Student: The target is serine/threonine-protein phosphatase 6 regulatory ankyrin repeat subunit A from Geodia barretti. The site mixes greasy helix faces with loops offering backbone and polar groups. How can a minibinder satisfy both?

Target: MQLLVSRGGATNLADNMGRTPLMMAAYFGHTNVIDLLMSRLSLPVEKLDLCHVDQQDNTALHLACLQSHEDCAMAILEKCSDEVIQMANSDQKTPLHISSKTGLVRVVQELVQRGADLNARDCDDNYPALCCAPNLHVAECLDSILQAMLGQKGIAL

Starting binder: LAHLKRELRRMLRKVGDLQVRLYLVAQRYGEDSPEYKRAYRRFRRNAMELFDLMDRVEREQERERRRQ

The predicted pose of the binder on its target:
Amino acid sequence: MQLLVSRGGATNLADNMGRTPLMMAAYFGHTNVIDLLMSRLSLPVEKLDLCHVDQQDNTALHLACLQSHEDCAMAILEKCSDEVIQMANSDQKTPLHISSKTGLVRVVQELVQRGADLNARDCDDNYPALCCAPNLHVAECLDSILQAMLGQKGIAL
Amino acid sequence: LAHLKRELRRMLRKVGDLQVRLYLVAQRYGEDSPEYKRAYRRFRRNAMELFDLMDRVEREQERERRRQ
């Protein structure tokens, strides 16, 4: 990580799979590396491109959610733009689709609070709420999404 | 409007119950099983009906607000 920064001056150099060092840290769950790249760098924040995608159109946020690295995903969410939150990968899955399926309750709740699109459809024509199976953590994710949908419609029960 | 909200509350419970069943089916038979696929289709169908009912409740609330 530090060697790449010192040699190229760019933290966004992609590997053969189109993955930057940040994306690799997200994929492997190295939250301390993510924190280092995002807070320790003296380079302008715009050079740390959280919108960069790999060959499957996954951002670092997608990769953290896919690999169930909740702390990594939360660290990325702290710094990412709302554009990153809405980005869909090659399967048309947003981070909300993925985190709902993997049961990342804190991530789901943060995405919902940040205004993630509750009506986005993936390639299987599924909304994020339809991804909420097959574990008990996923049940809490479904409840969070359903309550957000009711709130957006002004429905009090 | 109250009758629509009662139906919405019932559908919320039904979809929640179907998700729990889907979890149990996944644990017993696996997500690639025909049992899981059938359970998922039932969950998905009822969830889509729930979303339509939310839209109906929203529209009826707006109609009643305009009548006040």

Tutor: Every structure and outcome here is computed, not measured. Residues numbered above 100 are the target's; the rest belong to the two-helix binder. Each step is compared with the parent, the best design so far.

Student: Ala26 rests on Pro134, while Arg44 hydrogen-bonds to Asn126 and the Asp125 backbone and touches Leu130. Are Ala26Trp and Arg44Phe deleterious?

Tutor: Yes, severely, in the prediction. Trp26 hardly reaches Pro134, and Phe44 keeps only Leu130. The lost hydrogen bonds are a plausible cause.

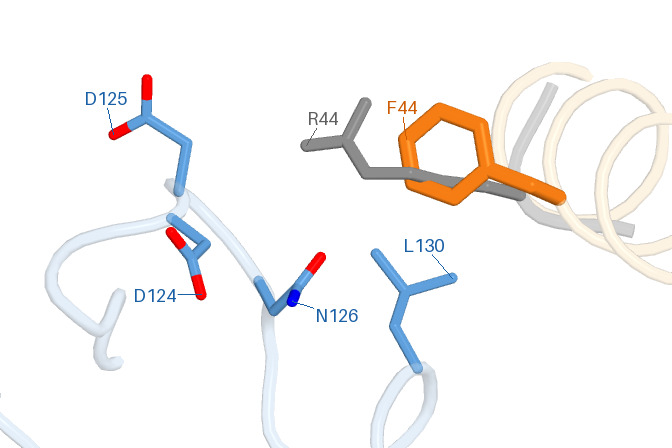
Arg44Phe near Asp125, Asn126 and Leu130, with the old side chain gray, the new orange and target residues blue. Throughout, dashed lines are the polar contacts of just the one model drawn; a bond that most other predictions lack is treated as absent in the text.

Student: Leu8 lies against Ile155 and Leu157, and Tyr23 against Pro134, Asn135 and Leu136. Which way do Leu8Arg and Tyr23Arg shift affinity?

Tutor: Predicted affinity drops sharply, and no reliable complex emerges. A charge may suit Leu8's greasy neighbors poorly.

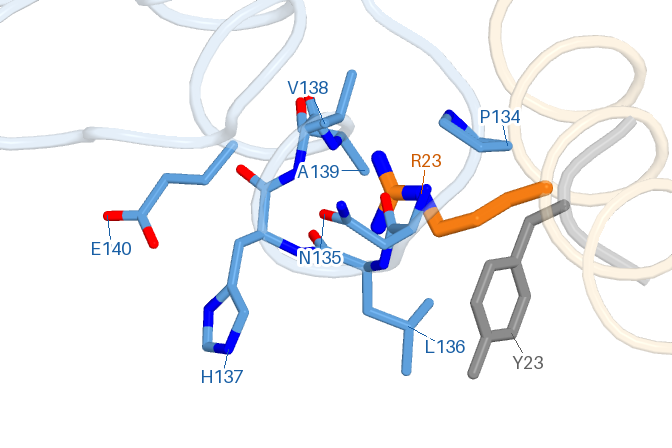
Tyr23Arg, overlaid on the parent's pose, near Pro134, Asn135 and Leu136.

Student: Gln19 bonds to the Cys132 and Val138 backbones and touches Ala139 and Leu142. Phe51 contacts Tyr127, Ala129, Leu130 and Met149. How does binding change with Gln19Ala and Phe51Ile?

Tutor: Modelled binding improves, making this the parent. Ala19 only grazes Val138 and Leu142, Ile51 keeps Tyr127 and Met149, and Met54 gains Leu146. Smaller side chains may let the helices settle, though neither mutation is isolated.

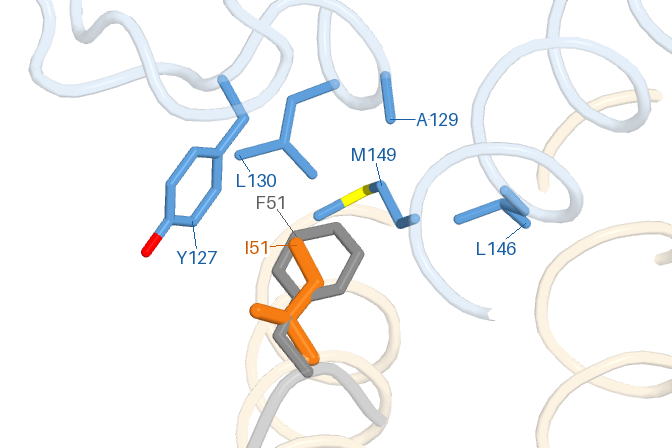
Phe51Ile near Tyr127, Leu130 and Met149.

Student: Should I worry about Ala19Asn with Tyr23Phe, given Ala19's light contacts and Tyr23's place on the Pro134 loop?

Tutor: Yes, binding is predicted to worsen. Asn19 bonds to the Cys132 backbone, but Phe23 loses Leu136. The new bond may not repay the cost of burying an amide.

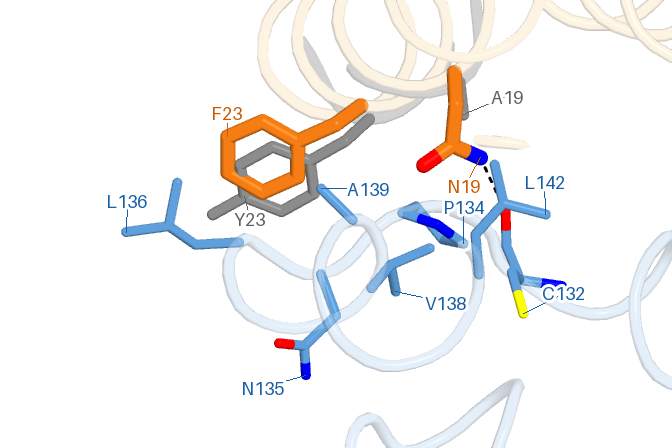
Ala19Asn and Tyr23Phe near Cys132, Asn135 and Leu136.

Student: Leu8 touches Ile155 and Leu157, Ala26 touches Pro134, and Gly16 and Ala47 skim Leu142 and Leu130, respectively. Are Leu8Glu, Gly16Met, Ala26Met and Ala47Phe harmful?

Tutor: Very, by prediction, leaving no trustworthy pose. Crowding or another charge at position 8 could be responsible.

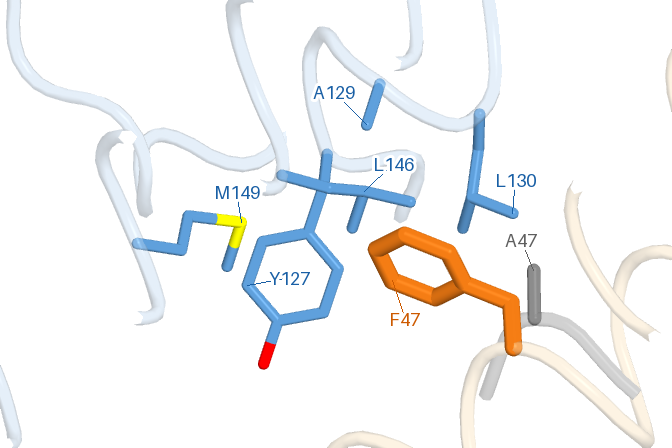
Ala47Phe near Tyr127, Leu130 and Leu146.

Student: Where does Ala26Ser alone, beside Pro134, send affinity?

Tutor: Downward, the prediction says. Ser26 still touches Pro134, so the contacts don't explain it.

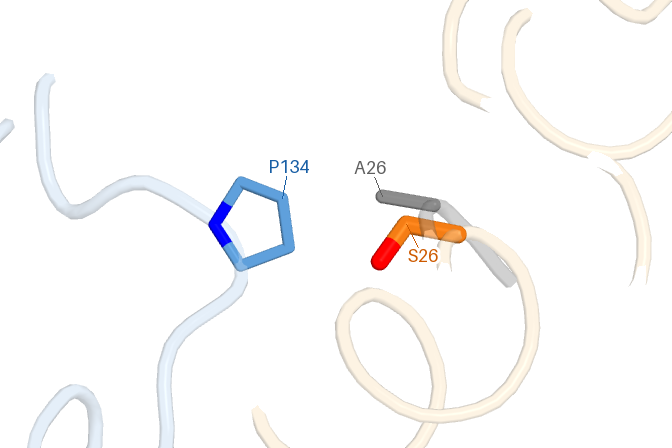
Ala26Ser beside Pro134.

Student: Leu22 just brushes Pro134. What does Leu22Ala do to binding?

Tutor: Computed binding improves, and this becomes the parent. Ala22 skims Ala133, which Tyr40 and Phe43 now contact. Tyr23 gains Val138, while it and Ala26 leave Pro134. Removing bulk probably lets the loop sit differently.

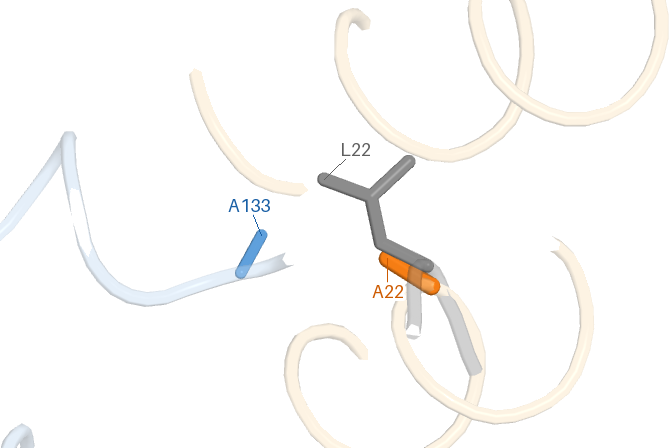
Leu22Ala beside Ala133.

Student: Arg44 bonds to Asp125 and Asn126, and Val57 touches Ile155. Might Arg44Met and Val57Thr wreck binding?

Tutor: Yes, a large loss is predicted. Thr57 keeps Ile155, but Met44 holds only Leu130, again suggesting that arginine's hydrogen bonds matter.

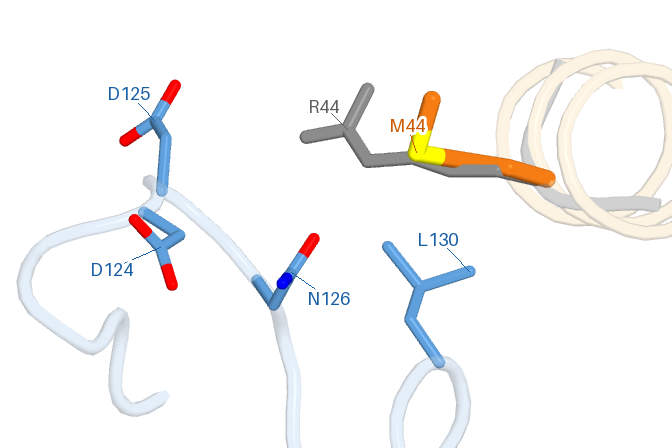
Arg44Met near Asp125, Asn126 and Leu130.

Student: Lys5 bonds to the Ala156 backbone, Val15 and Ala19 graze Leu142, and Glu31 touches Pro134. Are Lys5Tyr, Val15Leu, Ala19His and Glu31Asp deleterious?

Tutor: Yes, strongly, as modelled. Tyr5 meets Ile155 but loses the bond, Leu15 brushes Leu146, and Asp31 keeps Pro134. His19 presses on Cys132, Val138, Ala139 and Leu142, perhaps displacing the helix, since Leu12 loses Leu146.

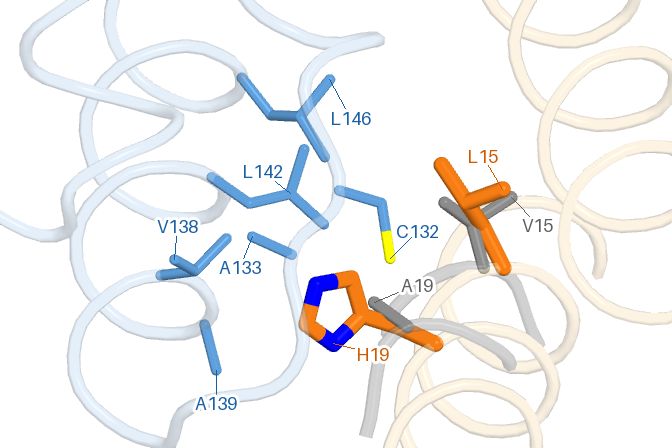
Val15Leu and Ala19His near Val138, Leu142 and Leu146.

Student: Ala19 and Ala22 skim Ala133, Arg44 holds the Asp125 loop, and Val57 meets Ile155. Which way does affinity go with Ala19Glu, Ala22Glu, Arg44Lys and Val57Ala?

Tutor: Steeply down, in the prediction. Lys44 keeps Asn126 but loses Asp125, and Glu22 and Ala57 make only faint contact. Glu19 puts a charge against Val138 and Leu142, which is probably costly.

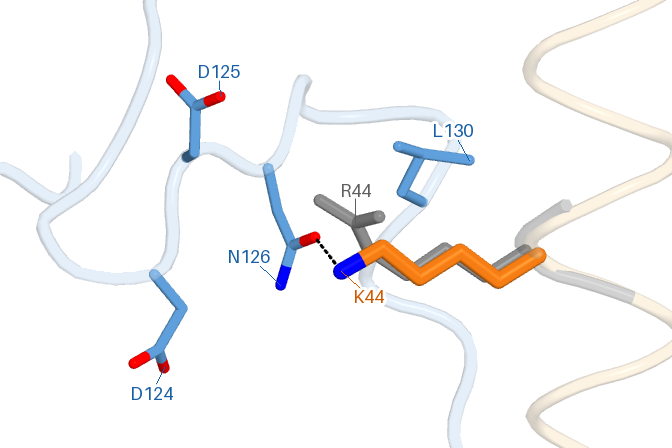
Arg44Lys near Asp125, Asn126 and Leu130.

Student: Lys5, Tyr23 and Tyr40 bond to the backbones of Ala156, Ala133 and Leu130, respectively, and Phe43 touches Leu130, Ala133 and Leu142. How do Lys5Trp, Tyr23Asn, Tyr40Val and Phe43Val fare?

Tutor: Predicted binding deteriorates greatly, with no dependable pose. Losing three aromatic rings may strip too much packing.

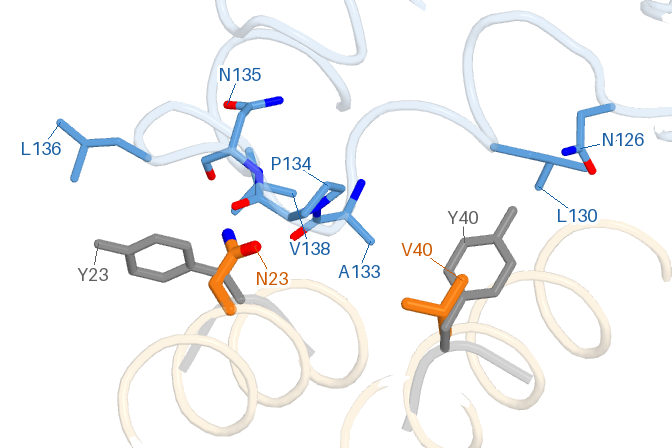
Tyr23Asn and Tyr40Val, overlaid on the parent's pose, near Leu130, Ala133 and Asn135.

Student: Ala47 hardly reaches Leu130. Is Ala47Gly cause for worry?

Tutor: No, it seems to leave predicted binding alone, and the parent stays. Gly47 still skims Leu130, though Arg44 loses that contact. The methyl apparently adds little.

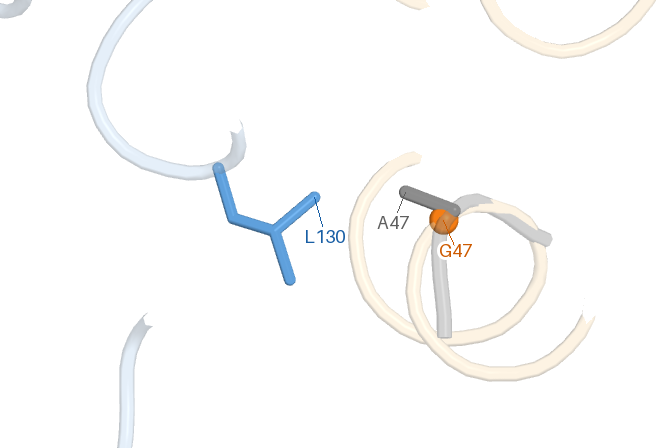
Ala47Gly beside Leu130.

Student: Leu8 and Val57 touch Ile155, Leu12 lies on Leu146 and Leu150, and Glu31 meets Pro134. Do Leu8Phe, Leu12Tyr, Glu31Gln and Val57Ala hurt?

Tutor: Yes, the computed loss is large. Gln31 and Ala57 keep their partners. Phe8 trades Ile155 for Leu150, while Tyr12 leaves Leu150 and bonds to Asp143 and Gln147. The rings may disturb packing that leucines suit.

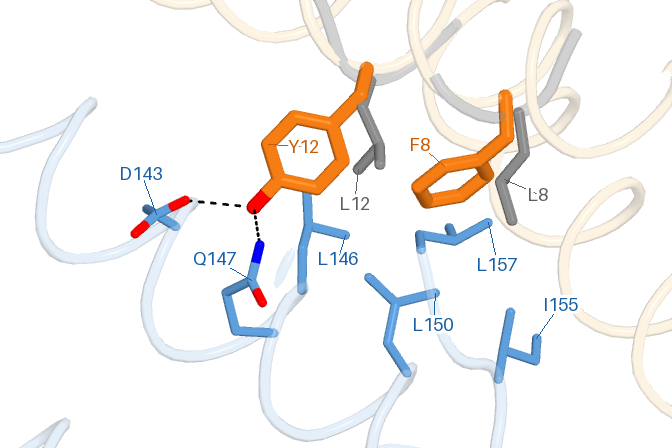
Leu8Phe and Leu12Tyr near Asp143, Leu146 and Leu150.

Student: Ala22 grazes Ala133, Tyr40 bonds to Leu130, Met54 contacts Leu146, Met149 and Leu150, and Asp55 pairs with Lys153. Where do Ala22Tyr, Tyr40Phe, Met54Phe and Asp55Phe take affinity?

Tutor: Far lower, by prediction, with no credible complex. Added bulk, the missing hydroxyl and the lost salt bridge could each contribute.

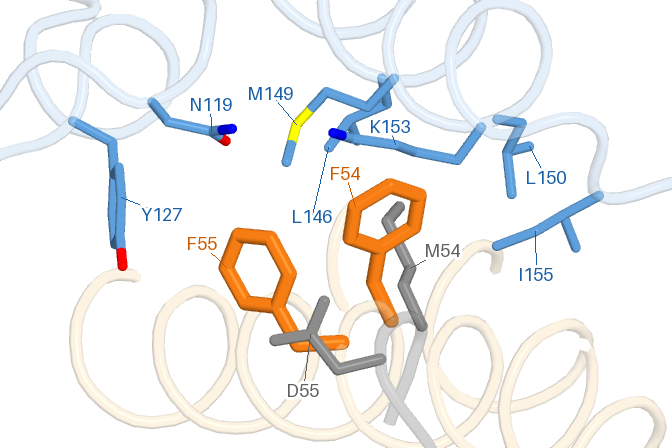
Met54Phe and Asp55Phe near Met149, Leu150 and Lys153.

Student: Tyr23 touches Asn135, Leu136 and Val138, Ala26 has no steady partner, Ala47 skims Leu130, and Glu58 pairs with Lys153. How does binding respond to Tyr23Ser, Ala26Ser, Ala47Gly and Glu58Gln?

Tutor: Modelled binding improves, giving a new parent. Ser23 bonds to the Ala133 and Asn135 backbones, and Tyr40 and Phe43 shift onto Cys132. Ser26 and Gly47 make faint contacts, and Gln58 touches Lys153 without a salt bridge. Ser23's close fit may help, but it isn't isolated. Ala26Ser alone scored against an earlier parent as a loss, so it may be a passenger.

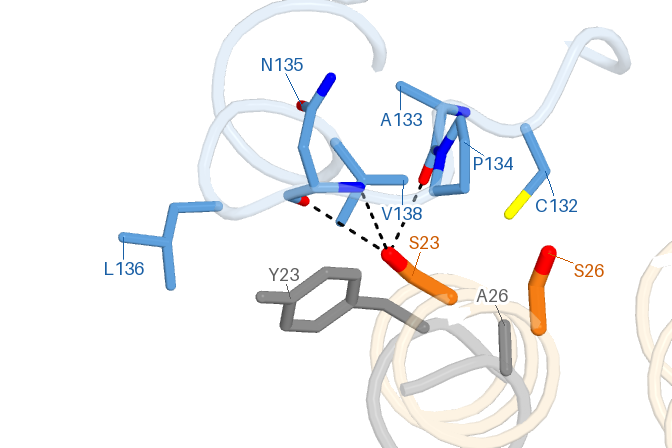
Tyr23Ser and Ala26Ser near Ala133, Pro134 and Asn135.

Student: Ser23 has those backbone bonds, and Arg44 now bonds to Asp124, Asp125 and Asn126. Should Ser23His with Arg44Ser worry me?

Tutor: Yes, weaker binding is expected. His23 keeps Asn135 and gains Leu136 but loses Ala133. Ser44 only brushes Asn126 and Leu130, probably being too short to bridge the loop.

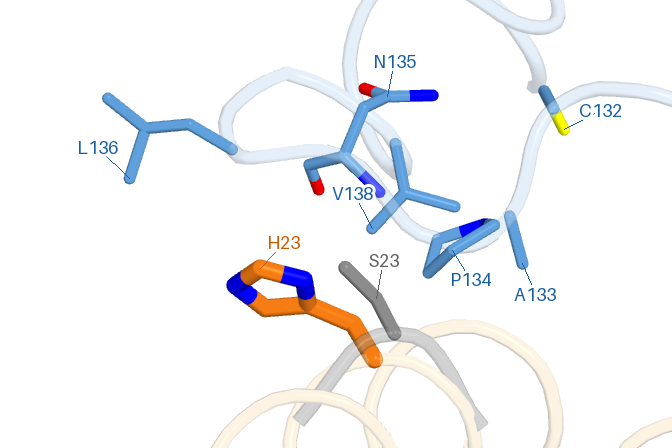
Ser23His near Ala133, Asn135 and Leu136.

Student: Lys5 and Arg9 lie on Leu157, Ala19 skims Val138 and Leu142, and Tyr40 bonds to Asn126 and Leu130. Are Lys5Trp, Arg9Tyr, Ala19Trp and Tyr40Phe deleterious?

Tutor: Yes, heavily, in the prediction, and no convincing pose remains. Trp19 may not fit, and Phe40 lacks the bonding hydroxyl.

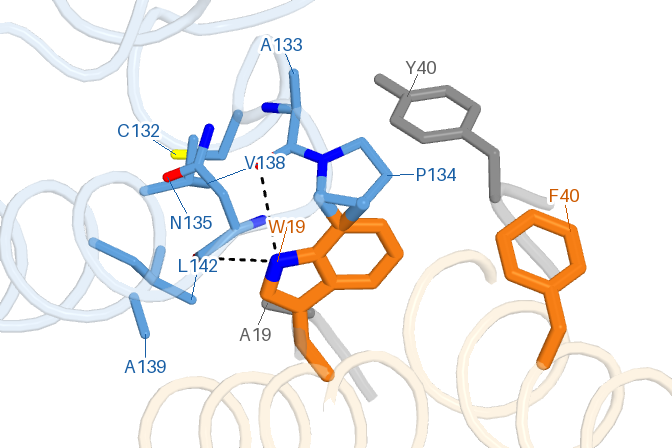
Ala19Trp and Tyr40Phe near Cys132, Val138 and Leu142.

Student: Which design comes out best?

Tutor: The one carrying Gln19Ala, Leu22Ala, Tyr23Ser, Ala26Ser, Ala47Gly, Phe51Ile and Glu58Gln. It is predicted to bind far better than the start, with a confidently modelled interface.

Final binder: LAHLKRELRRMLRKVGDLAVRASLVSQRYGEDSPEYKRAYRRFRRNGMELIDLMDRVQREQERERRRQ

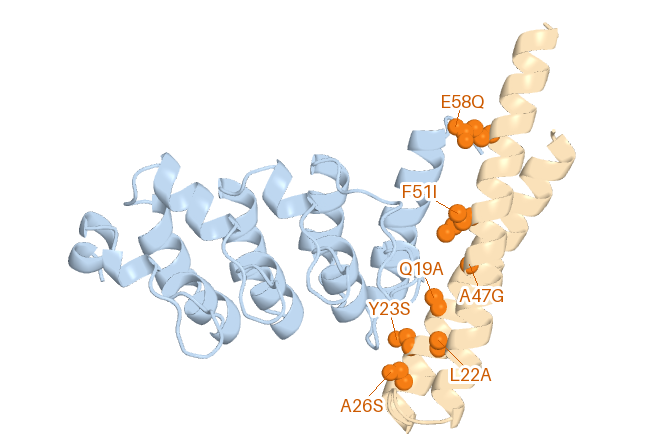
The final complex, with the target pale blue, the binder pale orange and changed side chains as orange spheres.

Student: So what does this target want?

Tutor: The predictions favor aliphatic packing along the target's last helix and tail: Leu8 and Val57 on Ile155, Leu12 and Leu50 on Leu146, and Ile51 and Met54 on Met149. Phe43 covers Leu130 and Cys132.

They favor hydrogen-bond donors facing the loops: Arg44 at Asp124 through Asn126, Tyr40 at Asn126 and Leu130, Ser23 at Ala133 and Asn135, and Lys5 at Ala156. Asp55 supplies a salt bridge to Lys153.

They also favor small residues at 19, 22 and 47. Avoid bulk there, charge at 8, and replacing Arg44 or Tyr40, remembering that these warnings come from combined mutations. Extra contacts alone do not ensure better predicted binding.